The target is a MerR family transcriptional regulator from Aneurinibacillus aneurinilyticus.

Target sequence: MHTYTAKQITDILQSEGQNINLRTVRYCTQIGILPPLELVGNKRVYTDHHLYYIRAVLTLAKTGESLASIQEKLQSLSLEAIKKISEQMPLYHSERVLENQTHKISED

Starting antibody Fv, with heavy (HC) and light (LC) chains each numbered sequentially: VH: EVQLVESGGGLVQPGGSLRLSCAASGFSVSDFLIHWVRQSPGKGLEWVARIFLKIRKTRYADSVKGRFTISADTSKNTAYLQMNSLRAEDTAIYYCSRLNTPDELGLAYWGQGTLVTVSS VL: DIQMTQSPILLSASVGDRVTITCRASQDIDDELAWYQQRTNGSPRLLIYSADSLASGVPSRFSGSRSGTDFTLTISSLQPEDIADYYCQQYENQPYTFGAGTKVEIK

Predicted starting complex, target first:
Amino acid sequence: MHTYTAKQITDILQSEGQNINLRTVRYCTQIGILPPLELVGNKRVYTDHHLYYIRAVLTLAKTGESLASIQEKLQSLSLEAIKKISEQMPLYHSERVLENQTHKISED
Amino acid sequence: EVQLVESGGGLVQPGGSLRLSCAASGFSVSDFLIHWVRQSPGKGLEWVARIFLKIRKTRYADSVKGRFTISADTSKNTAYLQMNSLRAEDTAIYYCSRLNTPDELGLAYWGQGTLVTVSS
Amino acid sequence: DIQMTQSPILLSASVGDRVTITCRASQDIDDELAWYQQRTNGSPRLLIYSADSLASGVPSRFSGSRSGTDFTLTISSLQPEDIADYYCQQYENQPYTFGAGTKVEIK
Repeated sequence: MHTYTAKQITDILQSEGQNINLRTVRYCTQIGILPPLELVGNKRVYTDHHLYYIRAVLTLAKTGESLASIQEKLQSLSLEAIKKISEQMPLYHSERVLENQTHKISED
Repeated sequence: EVQLVESGGGLVQPGGSLRLSCAASGFSVSDFLIHWVRQSPGKGLEWVARIFLKIRKTRYADSVKGRFTISADTSKNTAYLQMNSLRAEDTAIYYCSRLNTPDELGLAYWGQGTLVTVSS
Repeated sequence: DIQMTQSPILLSASVGDRVTITCRASQDIDDELAWYQQRTNGSPRLLIYSADSLASGVPSRFSGSRSGTDFTLTISSLQPEDIADYYCQQYENQPYTFGAGTKVEIK
């Protein structure tokens, strides 16, 4: 099981052609759609499992599924099933699809 | 205009309960992470809990886990902090807060705070 | 838990001075750090997020920087309205934790 920083996760996804930034990776973590980060020493880190989850979220978001629907699917699926969904990620990428499913507010 | 207004604070004895409310306007509470943060002279600013109602995910500080419950009601556009088994160290001003946008993860909006005093 | 050690506790400066407040994280928190201002009887106000990004509506005399686990808030030219307490906060990991604060006053 490899471990990653949020920056390393972002770099991997960008190298695979995803239009995603570090803030989006961190936002996915903060809202709780990913499994809990793992502890290594006193720092929480991402693992290969988190990478599968993020890829699956991005893949499902491209089909127009709501964030609530994506969460429901991920909760009901085995890690192996999530990994299979994650293997479809290169078909489509858009940071904007995921951001459009989260709420934006007016600027002050 | 984004606005958060806390209420429900007061004086309560140890072992007692209170429910704090965070009434939101200018946005839906279901669309944002809503945080509770408290401030006391002894411990300063301390994060307490957060909720993302859209996917029904909550998280708590260890000091309050099992005693406090965060929730939200979209029909009233209000978040809540149910505080049970209160202790003297829970005495603080309680703030609710949310981020500005998904791109800016700092806590940009804060209410005025509501005071909770736990005293014999 | 990640500890945030903030210094100084009290800072006295003149109007126009360059003011620097520091915050050290007990472990690597990347750039997931915010700075807040709190005036007497007020709520915290976000100044800086992501270590060096200026929040909306915050005057440009405020800036943030990072060197490893050491973070700095700078006020380039102190103004009377900048009298306040200032706090750093990490949000890399839960529980989110705050520095103990720096009181800034005009001498």

All structures and outcomes here are computed predictions, and none has been measured in an experiment.

## Mutant 1

In silico, asparagine in place of HC Pro102, threonine in place of LC Gln27 and tyrosine in place of LC Asp31 should together lower affinity. In the starting design, which is the first baseline, HC Pro102 rests against target Tyr27, LC Gln27 hydrogen-bonds to the backbone of target Asn42, and LC Asp31 forms a salt bridge with target Arg26. The mutant has no reliable pose, so its contacts are unknown, though tyrosine cannot supply the lost charge.

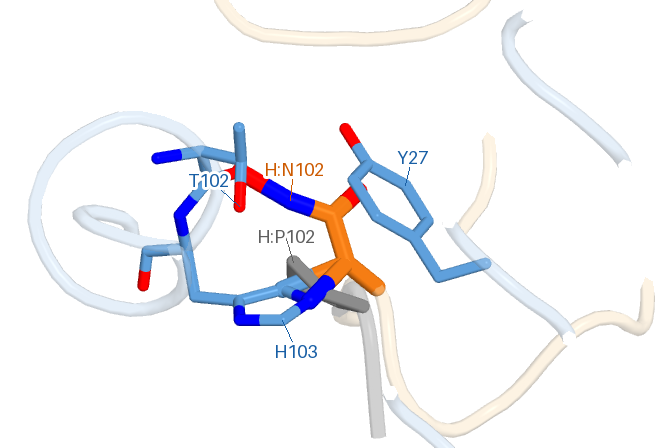
Asparagine in place of HC Pro102, with the old side chain gray, the new one orange, and target Tyr27, Thr102 and His103 blue. These views use one predicted model apiece and draw its polar contacts as dashes; the text goes by what most predictions agree on, which may be fewer bonds.

## Mutant 2

With leucine in place of HC Ile55, tryptophan in place of both HC Leu105 and LC Glu32, and glutamate in place of LC Asn93, predicted affinity sinks far below the baseline. HC Ile55 normally fits against a hydrophobic patch of target Ile31, Ile33 and Leu67, and LC Asn93 hydrogen-bonds to target Arg44. HC Leu105 and LC Glu32 both touch target Arg26. Two tryptophans might crowd that arginine, but no dependable structure confirms it.

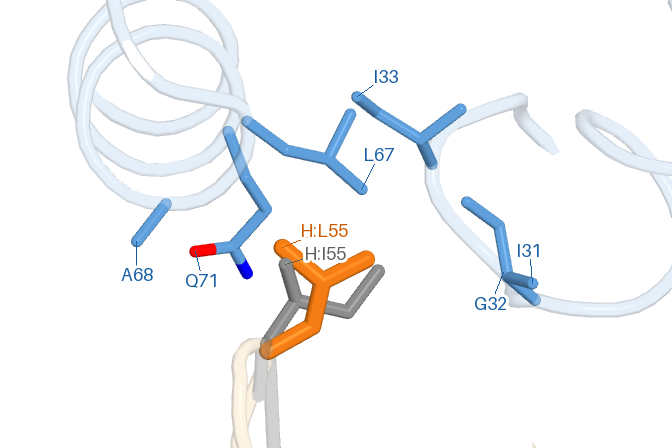
Leucine in place of HC Ile55, beside target Ile31, Ile33, Leu67 and Gln71.

## Mutant 3

The mutant with tyrosine in place of HC Phe32 and aspartate in place of both HC Leu105 and LC Glu92 is predicted to bind far less tightly than the baseline. Before the edits, HC Phe32 lies against target Ile105 and HC Leu105 against target Arg26, while LC Glu92 only grazes target Lys43 and Arg44. Making the first two more polar may weaken their packing, although the new arrangement is uncertain.

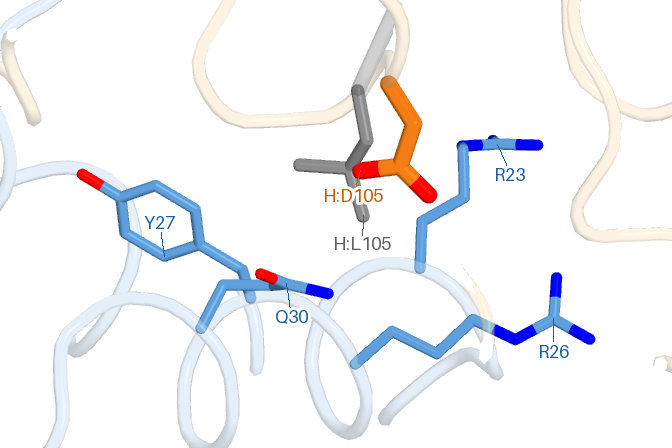
Aspartate in place of HC Leu105, with target Arg23, Arg26, Tyr27 and Gln30.

## Mutant 4

Given lysine in place of HC Asp31, methionine in place of HC Phe32 and isoleucine in place of HC Leu33, the binder is expected to lose much of its affinity. This stretch of CDR-H1 brushes target Tyr27 and His103, meets target Ile105, and leans on target Gln30 and Ile31 through HC Leu33. No convincing pose emerges. Two of the edits keep hydrophobic character, so altered shape or the charge reversal could be responsible.

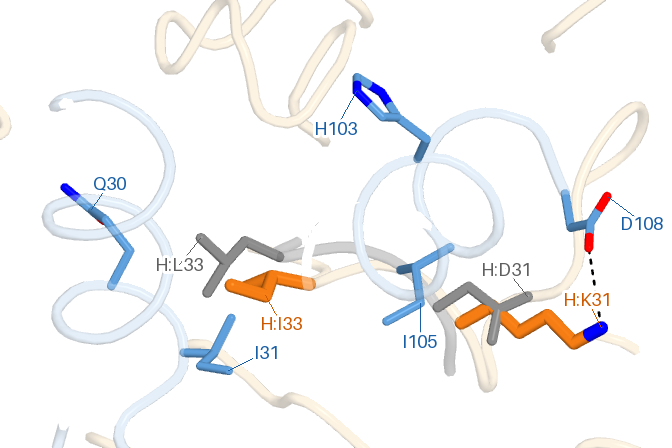
Lysine in place of HC Asp31 and isoleucine in place of HC Leu33, with target Gln30, Ile31, His103 and Ile105.

## Mutant 5

In silico, leucine in place of HC Ile55, asparagine in place of LC Gln27, tryptophan in place of LC Asn93 and arginine in place of LC Tyr96 should lower affinity. The three original LC residues hydrogen-bond to target Asn42, Arg44 and Gln30, respectively. Such bonds depend on reach and orientation, which these edits change, but the mutant cannot be placed well enough to tell which survive. The starting design remains the baseline.

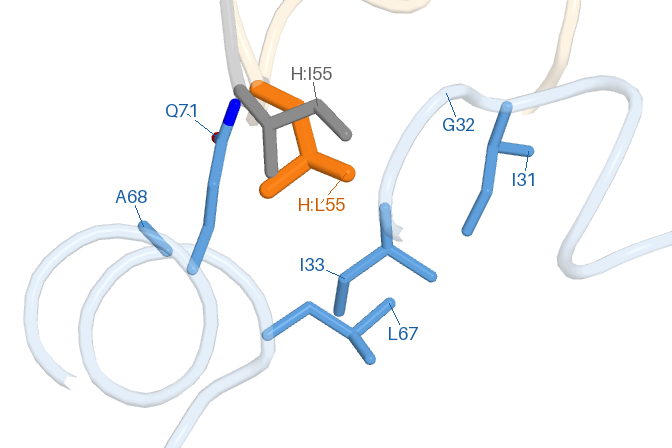
Leucine in place of HC Ile55, near target Ile31, Gly32, Ile33 and Leu67.

## Mutant 6

With glutamate in place of HC Asp103, proline in place of HC Leu105 and glutamine in place of LC Glu32, predicted affinity rises above the baseline. In CDR-H3, HC Asp103 sits near a like charge, target Glu99. HC Glu103 escapes that pairing and still touches target Arg23, though without the earlier backbone hydrogen bond. HC Pro105 gives up the leucine's contact with target Arg26, while LC Gln32 stays against that arginine without a salt bridge.

The pose also shifts: HC Lys54 leaves target Leu67, LC Asp31 loses its bridge to target Arg26, and HC Arg59 approaches the like-charged target Arg44. Relief of the acidic repulsion or a stiffer loop may outweigh these costs, but the contacts alone do not explain the gain. All three edits carry forward.

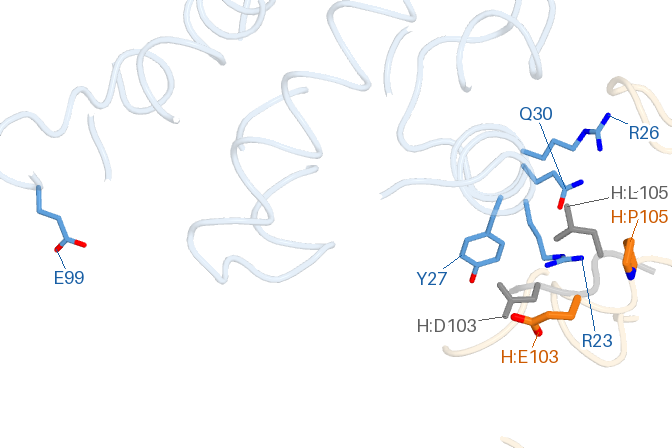
Glutamate in place of HC Asp103 and proline in place of HC Leu105, with target Arg23, Arg26, Gln30 and Glu99.

## Mutant 7

With tyrosine in place of LC Asp30, the modelled complex holds together far less tightly than the baseline. This CDR-L1 aspartate forms a salt bridge with Arg26 on a target helix, and as the edit stands alone, the loss belongs to it. The mutant's pose is unresolved, but the missing carboxylate is a likely cause, perhaps compounded by the ring's bulk.

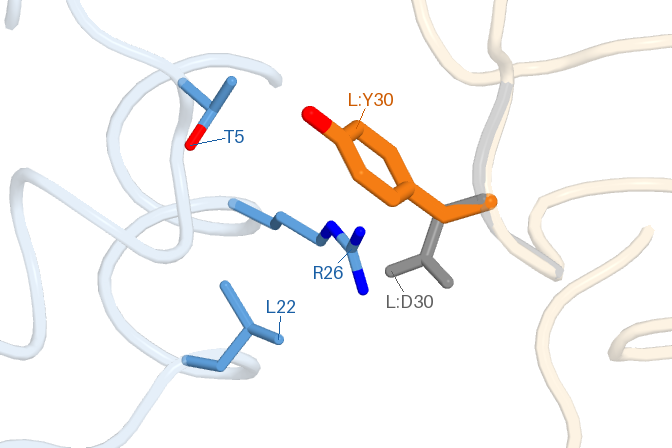
Tyrosine in place of LC Asp30, with target Thr5, Leu22 and Arg26.

## Mutant 8

Carrying phenylalanine in place of HC Leu33, glutamate in place of LC Asp30, aspartate in place of LC Glu92 and lysine in place of LC Asn93, the binder loses a great deal of predicted affinity. In the baseline, both acids pair with target Arg26, HC Leu33 contacts target Gln30 and Ile31, and LC Asn93 touches target Arg44. Changed acid lengths, a larger ring and a lysine near an arginine are all plausible liabilities, with no trustworthy pose to separate them.

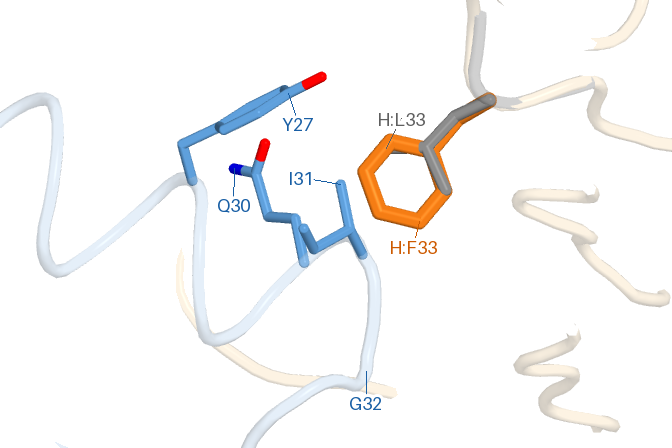
Phenylalanine in place of HC Leu33, with target Tyr27, Gln30, Ile31 and Gly32.

## Mutant 9

In silico, arginine in place of HC Ser30, glutamate in place of HC Lys54, leucine in place of HC Asn100 and aspartate in place of LC Ser53 should raise affinity. In CDR-H2, HC Lys54 only skims target Ala68, whereas glutamate settles against target Leu67 and Ala68 and hydrogen-bonds to the latter's backbone. These residues begin a helix, where exposed backbone amides generally welcome a negative charge.

HC Arg30 just reaches target Ala68, and the other two positions make no steady contact before or after. Elsewhere, HC Glu104 gains a salt bridge with target Arg23, and LC Asp30 adds packing against target Arg26. HC Glu54 offers the most visible explanation, but the credit belongs to the group, and all four edits join the baseline.

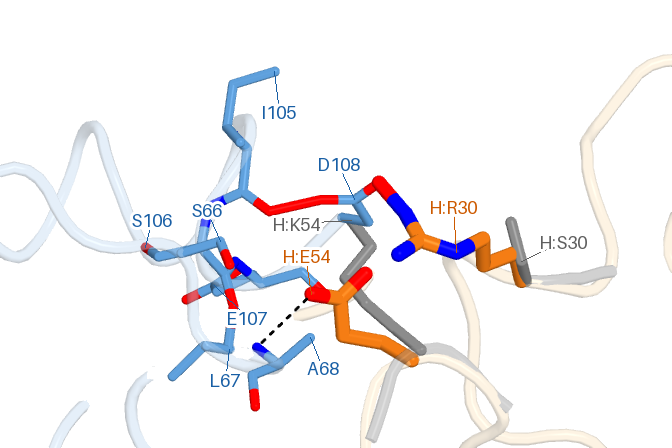
Glutamate in place of HC Lys54 and arginine in place of HC Ser30, with target Ser66, Leu67, Ala68 and Ile105.

## Mutant 10

With alanine in place of HC Gly106, computed affinity stays about level with the baseline. Neither residue has a lasting contact with the target. Neighbouring HC Pro105 now meets target Gln30, but HC Glu54 loses its hold on target Ala68 and LC Asp30 its packing on target Arg26. These changes may roughly cancel, and the glycine is kept.

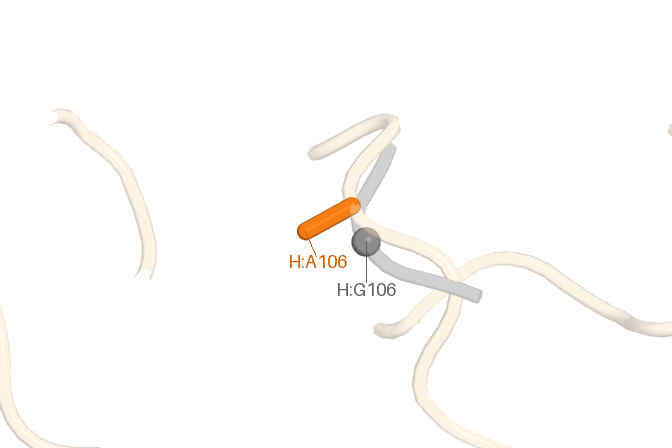
Alanine in place of HC Gly106, with no target residue near enough to draw.

## Mutant 11

The mutant with lysine in place of HC Glu54, aspartate in place of HC Glu103 and glutamate in place of LC Gln32 is predicted to bind much less tightly than the baseline. Each edit restores a starting residue. In the baseline, HC Glu54 engages target Leu67 and Ala68, HC Glu103 touches target Arg23 and His103, and LC Gln32 lies against target Arg26. The mutant's contacts cannot be assigned, but the result suggests that at least one of these baseline residues matters considerably.

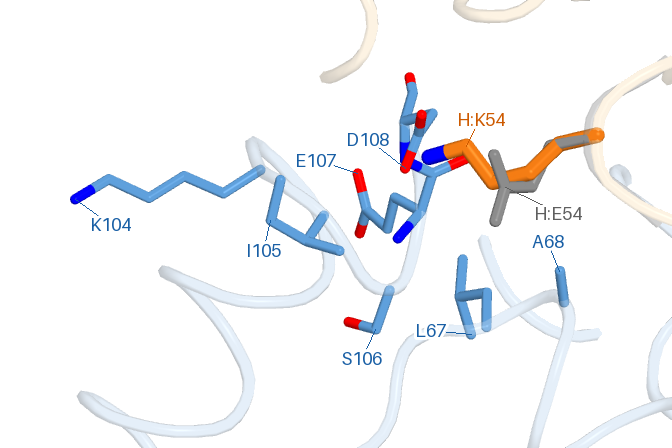
Lysine in place of HC Glu54, with target Leu67, Ala68 and Lys104 through Asp108.

## Mutant 12

Given threonine in place of HC Leu33, tryptophan in place of HC Lys57 and glutamine in place of LC Asp31, the binder is expected to lose affinity heavily. HC Leu33 covers target Gln30 and Ile31, HC Lys57 rests on target Gly32, and LC Asp31 by now has only a glancing contact with target Arg26. Threonine offers less hydrophobic surface and tryptophan may not fit beside the target loop, though the pose is too uncertain to check either idea.

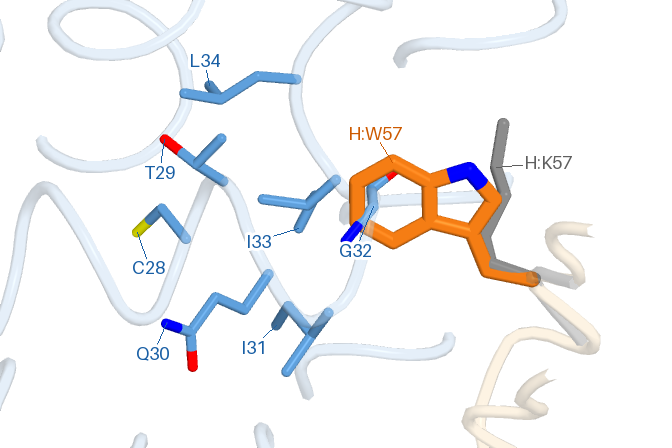
Tryptophan in place of HC Lys57, with target Cys28 through Leu34.

## Mutant 13

In silico, isoleucine in place of HC Glu103, histidine in place of LC Asp30 and serine in place of LC Asn93 should lower affinity sharply. The replaced residues each contact a target arginine: Arg23, Arg26 and Arg44, respectively. No clear binding mode results. Removing two acids from opposite this basic surface is a reasonable explanation, consistent with mutant 7.

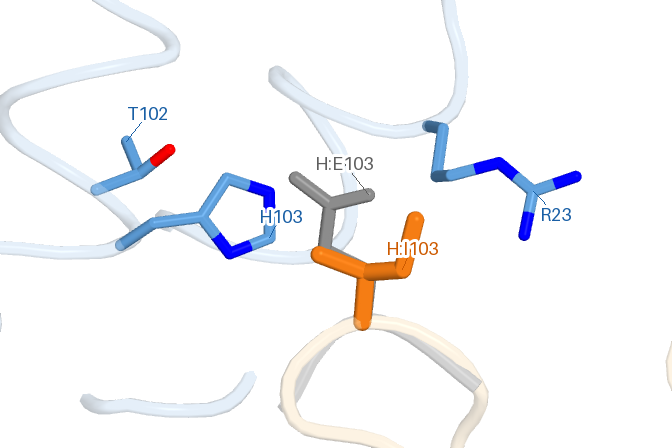
Isoleucine in place of HC Glu103, with target Arg23, Thr102 and His103.

## Mutant 14

With phenylalanine in place of HC Ile55 and arginine in place of both HC Lys57 and LC Tyr91, predicted affinity falls far below the baseline. HC Ile55 nestles among target Ile31, Gly32, Ile33, Leu67 and Gln71. HC Lys57 also touches target Gly32, and LC Tyr91 lightly meets target Gln30. An aromatic ring may fit poorly where isoleucine sits, but without a settled pose the arginines are equally suspect.

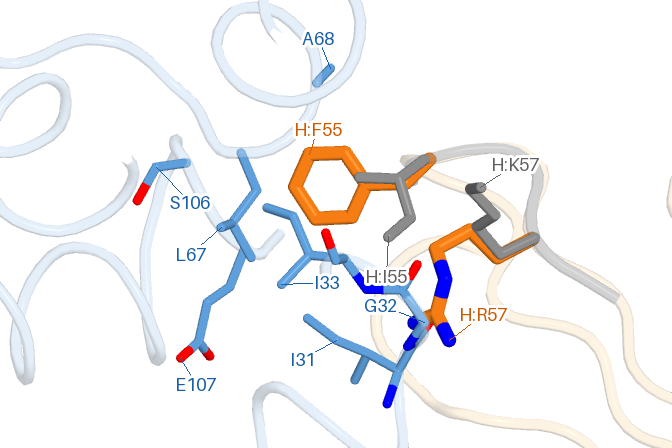
Phenylalanine in place of HC Ile55 and arginine in place of HC Lys57, with target Ile31, Gly32, Ile33 and Leu67.

## Mutant 15

With proline in place of HC Leu99, the modelled complex binds more tightly than the baseline. Neither side chain makes steady contact with the target, so the effect appears indirect. HC Pro105 comes to rest on target Gln30, while LC Asp30 loses packing against target Arg26 but keeps the salt bridge. Proline restricts the backbone and may hold CDR-H3 in a suitable shape. The edit is carried forward.

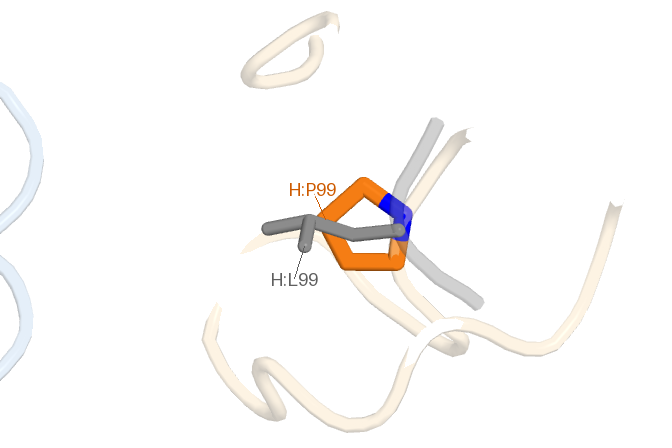
Proline in place of HC Leu99, with no target residue close enough to show.

## What the target asks of a binder

Mutant 15 is the best design overall, with predicted affinity far above the start. It combines HC Arg30, Glu54, Pro99, Leu100, Glu103 and Pro105 with LC Gln32 and Asp53.

Final sequence: VH: EVQLVESGGGLVQPGGSLRLSCAASGFSVRDFLIHWVRQSPGKGLEWVARIFLEIRKTRYADSVKGRFTISADTSKNTAYLQMNSLRAEDTAIYYCSRPLTPEEPGLAYWGQGTLVTVSS VL: DIQMTQSPILLSASVGDRVTITCRASQDIDDQLAWYQQRTNGSPRLLIYSADDLASGVPSRFSGSRSGTDFTLTISSLQPEDIADYYCQQYENQPYTFGAGTKVEIK

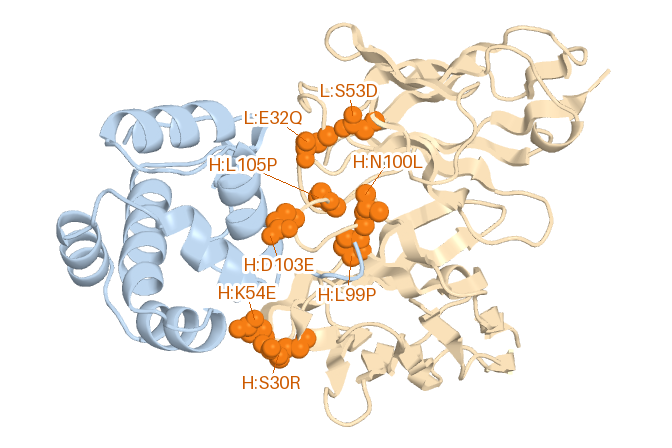
The final complex, with the target pale blue, the binder pale orange and side chains that differ from the start as orange spheres.

The predictions favor well-placed acids opposite the target's basic residues. LC Asp30, the contact best supported by a single edit, pairs with target Lys7 and Arg26, LC Glu92 with target Arg26, and HC Glu104 with target Arg23. Not every neighbour needs a charge: neutral LC Gln32 and LC Asn93 lie against target Arg26 and Arg44.

They also favor keeping hydrophobic HC Leu33, Phe52 and Ile55 over the patch around target Ile31 and Leu67, with HC Glu54 bonding to the backbone of target Leu67 and Ala68. HC Arg50 and LC Gln94 supply hydrogen bonds to the backbone of target Gln30. In CDR-H3, the preferred combination has HC Glu103 against target Arg23 and Tyr27, HC Pro105 against target Gln30, and HC Pro99 apparently shaping the loop.

The predictions argue against replacing LC Asp30, reshaping HC Leu33 or Ile55, enlarging HC Lys57, or restoring HC Lys54, HC Asp103 and LC Glu32 together. Only the first warning has an isolated edit behind it, so the others are best treated as cautions drawn from combinations.